# Designing a minibinder for a pyridoxamine 5'-phosphate oxidase family protein

The starting design is a 63-residue minibinder that meets its target, a pyridoxamine 5'-phosphate oxidase family protein, with two helices and a loop.

Target: MLSGMNRETSPDVQNLEHHECWAMLRTVSVGRLAVLADGRPDIFPVNYTVDGGTLVFRTGEGTKLAGSSKGAAVALEADGVDPGTGLAWSVVAKGTADIVTGTEQIMETTQLYLFPWQAGKKDAFVRITPDSITGRRFKVTEPLTWWTQLSGAAKASPE

Starting binder: NEAVDRLITTESNYDFVQRALREFLEDGDITEKEVKRFIKLLKKMKKQMKKYRKLIKKEAKKQ

The binder's first helix runs from the target's Y113–P116 loop, past R58, to the target helix bearing T103, I106 and T110. The binder's loop and second helix also lie against that helix. All structures and binding effects here are computed, not measured, and may be mistaken. Each mutant is built on and compared with the incumbent, the best design so far.

## 1. I to H at position 30

Binder I30, in the loop, rests against target T103. For binding, the replacement is predicted to be harmful. The mutant cannot be placed reliably on the target, so any explanation is tentative, but a polar ring may suit this spot less than an aliphatic chain.

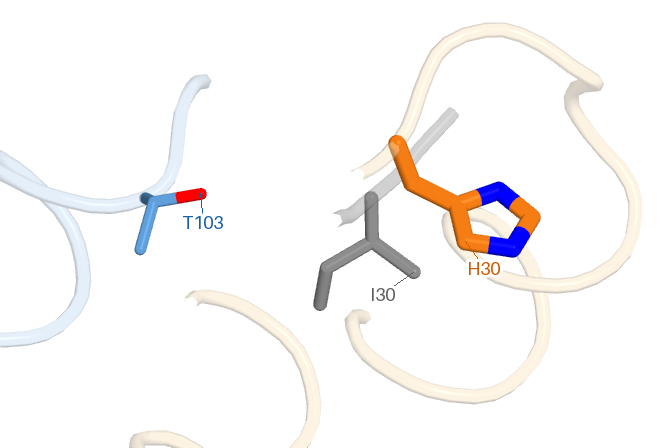
I to H at position 30 near target T103, with the old side chain gray, the new one orange and target residues blue. Throughout, dashed lines are the polar contacts of just the one model drawn; the description keeps to bonds found in a majority of the models.

## 2. F to I at position 24, F to L at position 38

Both binder rings touch target T103 and I106, and F38 also reaches M107. In this mutant, the modelled interaction is weakened. I24 only grazes I106, L38 keeps just T103, and binder E34 loses its hydrogen bond to T103. The smaller side chains probably cover the target helix less well, though their effects cannot be separated.

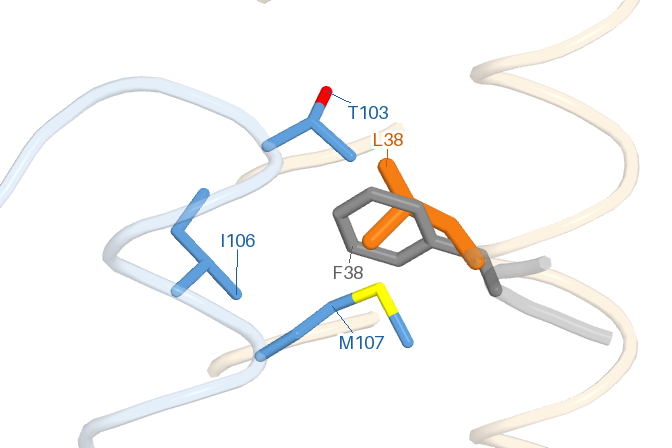
F to L at position 38, with target T103, I106 and M107.

## 3. F to T at position 24

Binder F24, on the first helix, lies against target T103 and I106. With threonine there, binding is expected to weaken. T24 makes no lasting contact with the target and seems too short to stand in for the ring.

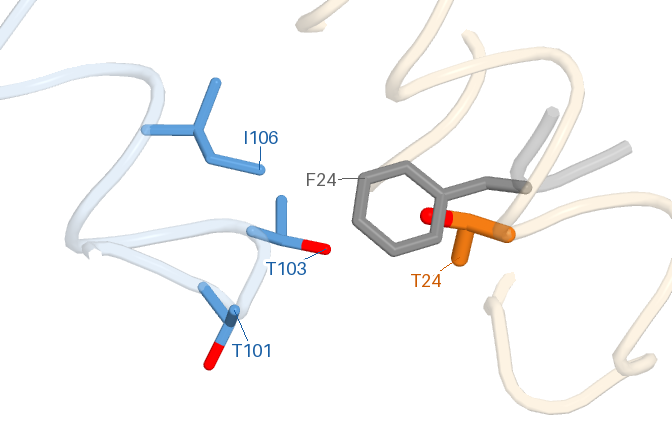
F to T at position 24, with target T101, T103 and I106.

## 4. S to A at position 12

Binder S12, on the first helix, hydrogen-bonds to target R58 and touches P116. The computed result for alanine is tighter binding. A12 keeps P116 and gives up the hydrogen bond. Alanine favors helices, and a small nonpolar group may suit the proline ring better than a hydroxyl does. This mutant becomes the incumbent.

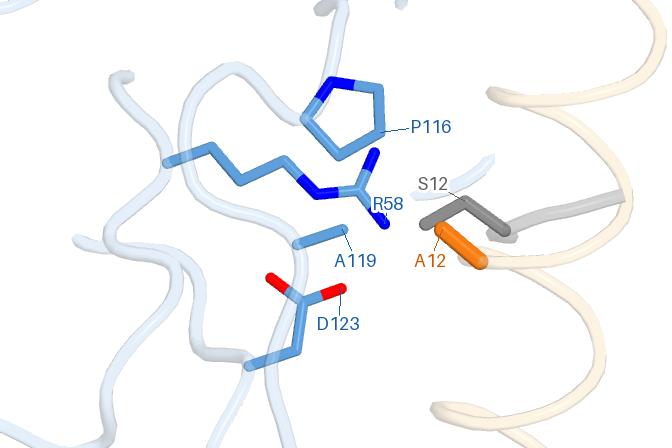
S to A at position 12, with target R58, P116, A119 and D123.

## 5. D to N at position 5, T to I at position 9

Early in the first helix, binder D5 touches target F115, while T9 touches Y113 and P116. With both replacements, the complex is predicted to be more stable. N5 keeps F115 and hydrogen-bonds to Y113, as binder E2 now does too. I9 lies along Y113, L114 and F115, plausibly a good match for this largely hydrophobic loop. This mutant alone cannot divide the credit, and both replacements carry forward.

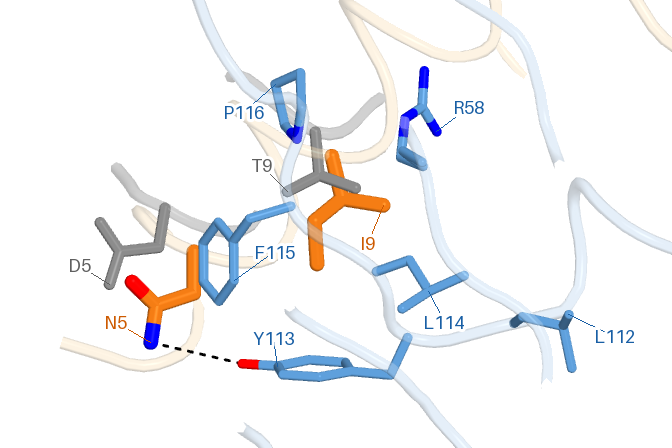
T to I at position 9 and D to N at position 5, with target R58 and L112 through P116.

## 6. E to Q at position 2, N to R at position 5

Binder E2 and N5 both hydrogen-bond to target Y113, and N5 touches F115. Predicted binding goes down for this pair. Q2 has no stable contact, and R5 keeps only F115. Releasing Y113 or adding bulk at position 5 could be responsible.

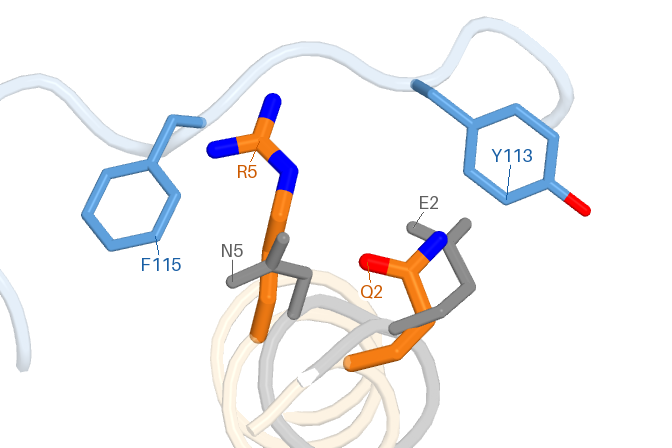
N to R at position 5 and E to Q at position 2, with target Y113 and F115.

## 7. L to H at position 41

Binder L41, on the second helix, touches target M107 in the incumbent. The replacement is computed to benefit binding. H41 keeps M107, reaches Q111 and hydrogen-bonds to T110, while binder F16 and V17 regain contact with T110. Histidine likely suits this partly polar patch by offering both a flat surface and hydrogen-bonding nitrogens. This mutant is the new incumbent.

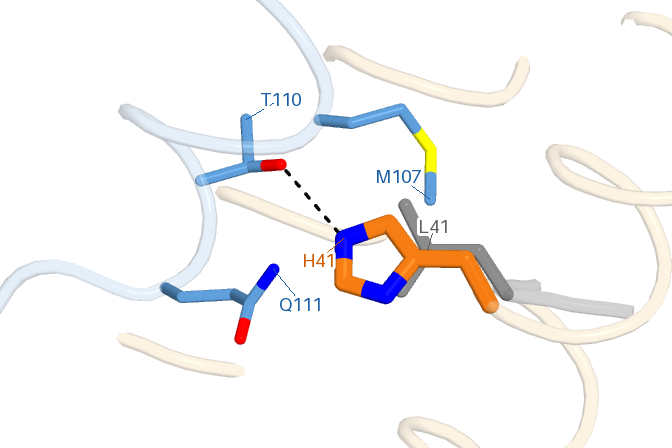
L to H at position 41, with target M107, T110 and Q111.

## 8. N to H at position 13

Binder N13, midway along the first helix, hydrogen-bonds to target R58 and the backbone of T110. In the histidine mutant, the predicted interaction is greatly weakened. H13 holds T110 but loses R58. The compact amide apparently bridges these partners in a way the ring cannot.

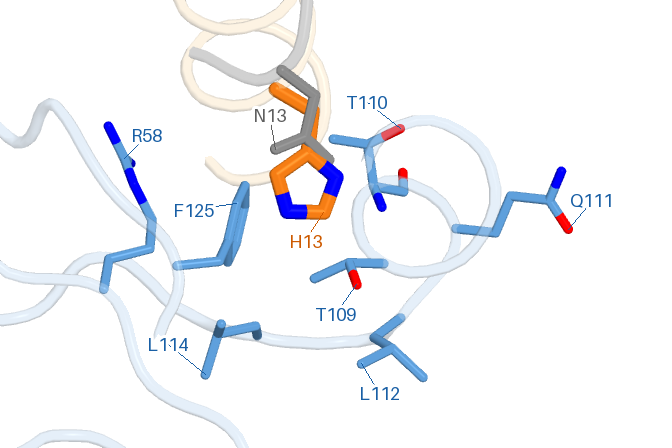
N to H at position 13, with target residues including R58, T110 and F125.

## 9. N to D at position 5

Binder N5 touches target F115 and hydrogen-bonds to Y113. When aspartate returns, predicted binding stays about the same, and the incumbent stands. D5 keeps F115, but neither it nor E2 engages Y113. Those hydrogen bonds therefore look dispensable, which points to I9 as the likelier source of the gain in mutant 5.

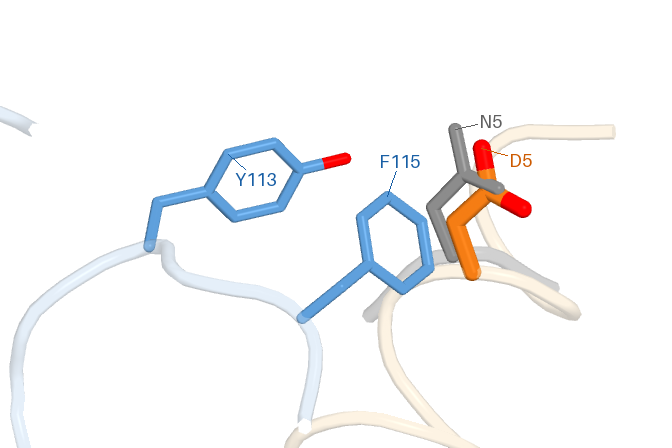
N to D at position 5, with target Y113 and F115.

## 10. R to Q at position 37

Binder R37, on the second helix, forms a salt bridge with target E104. Computed binding with glutamine is essentially unaltered, so R37 stays. Q37 loses the bridge and just brushes M107. The charge pair may add little because water competes for both partners.

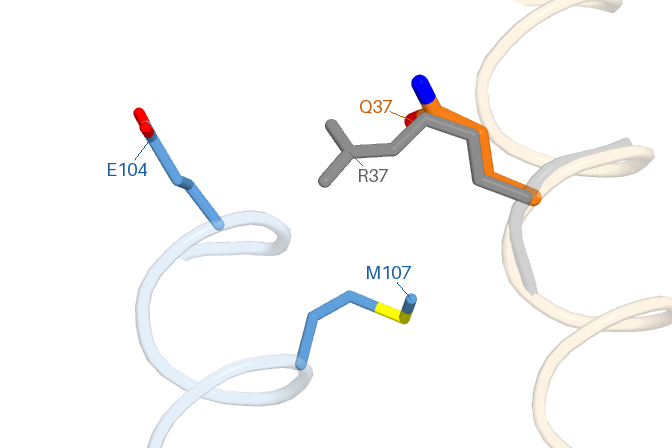
R to Q at position 37, with target E104 and M107.

## 11. F to A at position 38

Binder F38 spans target T103, I106 and M107. If it becomes alanine, the complex is expected to be far less stable. A38 retains only a faint contact with M107. Removing the ring probably leaves a hydrophobic gap, which binder F24's new contact with G102 does not make up for.

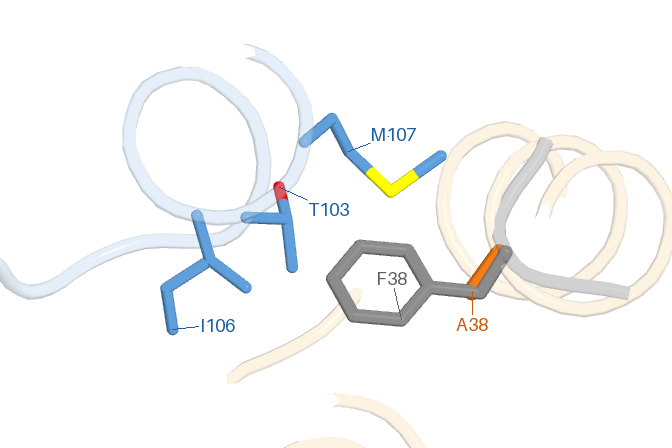
F to A at position 38, with target T103, I106 and M107.

## 12. N to F at position 5

Binder N5 sits against target F115 and bonds to Y113. With phenylalanine, modelled binding drops sharply. F5 still touches F115, while positions 2 and 5 release Y113 and binder Y52 bonds to it instead. Aspartate gave up the same contacts at no evident cost, so the ring's bulk is the likelier problem.

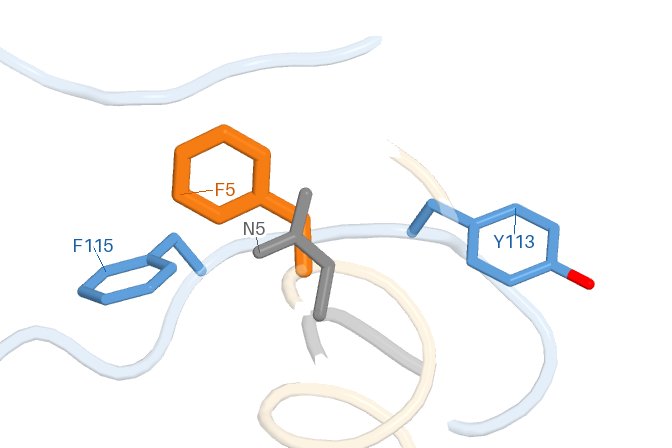
N to F at position 5, with target Y113 and F115.

## 13. N to Y at position 5, E to D at position 34

Binder N5 contacts target Y113 and F115, while E34, on the second helix, both touches and hydrogen-bonds to T103. Together, the replacements are predicted to harm binding. Y5 keeps only F115, and the shorter D34 keeps only its hydrogen bond. The result fits a cost for bulk at position 5, but either replacement could contribute.

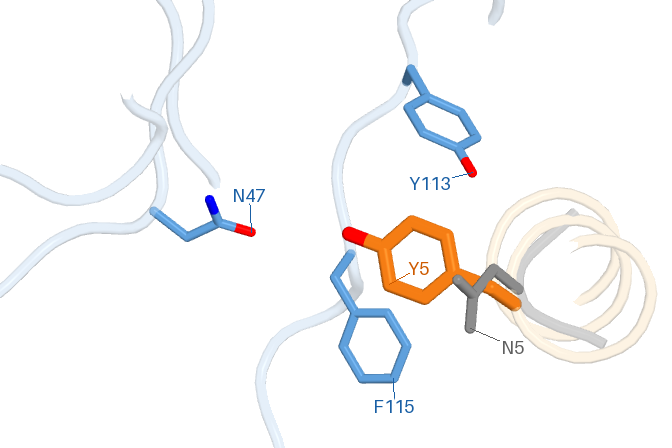
N to Y at position 5, with target N47, Y113 and F115.

## 14. F to G at position 16, F to P at position 24

Binder F16 lies against target I106, T110 and F125, and F24 against T103 and I106. In this mutant, the computed interaction is much weaker. No dependable binding arrangement emerges. Both rings are gone, and glycine and proline tend to destabilize helices, so packing and folding may both suffer.

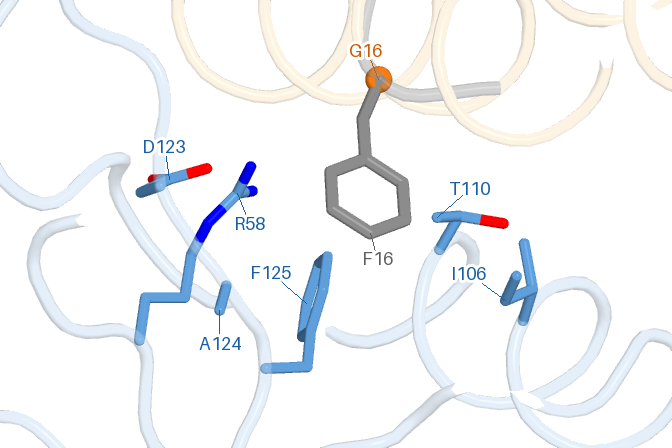
F to G at position 16, laid onto the incumbent's pose, with target residues including I106, T110 and F125.

## 15. A to E at position 12

Binder A12 touches target P116. With glutamate, predicted binding weakens greatly. E12 keeps P116, reaches A119 and hydrogen-bonds to the backbone of G120, while binder I30 loses T103. Despite its added contacts, the long, charged side chain may fit poorly and shift the binder.

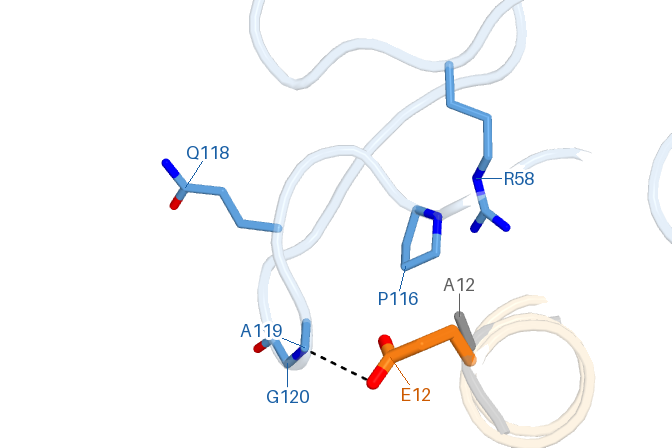
A to E at position 12, with target R58, P116, Q118, A119 and G120.

## 16. A to V at position 12

The methyl group of binder A12 meets target P116. The computed result for valine is much weaker binding. V12 still touches P116, and binder E2 loses Y113, which hardly explains so large a drop. Taken with glutamate, the result suggests little room here, and valine also favors helices less than alanine.

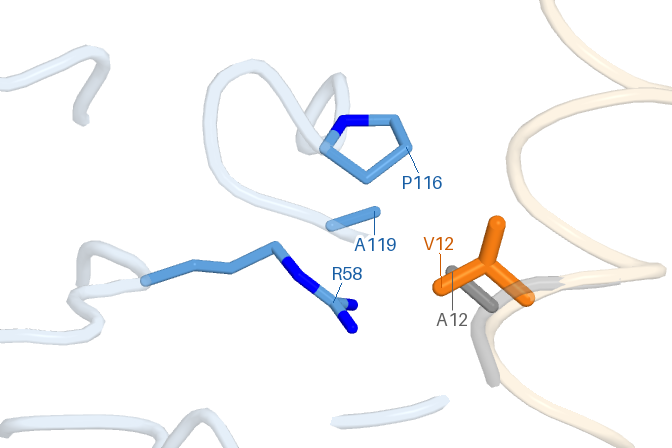
A to V at position 12, with target R58, P116 and A119.

## What the predictions favor

The best design is mutant 7, carrying N5, I9, A12 and H41. It is predicted to bind far better than the start, with a confidently modelled interface.

Final binder: NEAVNRLIITEANYDFVQRALREFLEDGDITEKEVKRFIKHLKKMKKQMKKYRKLIKKEAKKQ

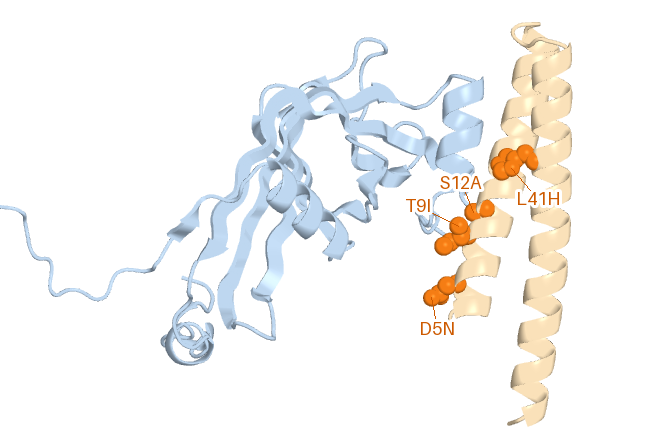
The final complex, with the target pale blue, the binder pale orange and side chains that differ from the start as orange spheres.

Against the target's T103–M107 surface, the predictions favor large hydrophobic side chains: F24 and F38 on the binder, with I30 alongside. Binder F16 extends this cover to F125, though it is never replaced alone. Near target T110 they favor precise polar contacts, with binder N13 bridging to R58 and H41 bonding to T110. Along the target's Y113–P116 loop they favor alanine at binder position 12, a compact N or D at 5, and probably hydrophobic isoleucine at 9.

They argue against shrinking the phenylalanines, putting histidine at 13 or 30, adding bulk at 5 or 12, and probably placing helix breakers in the first helix. The salt bridge to target E104 and the hydrogen bonds to Y113 appear optional.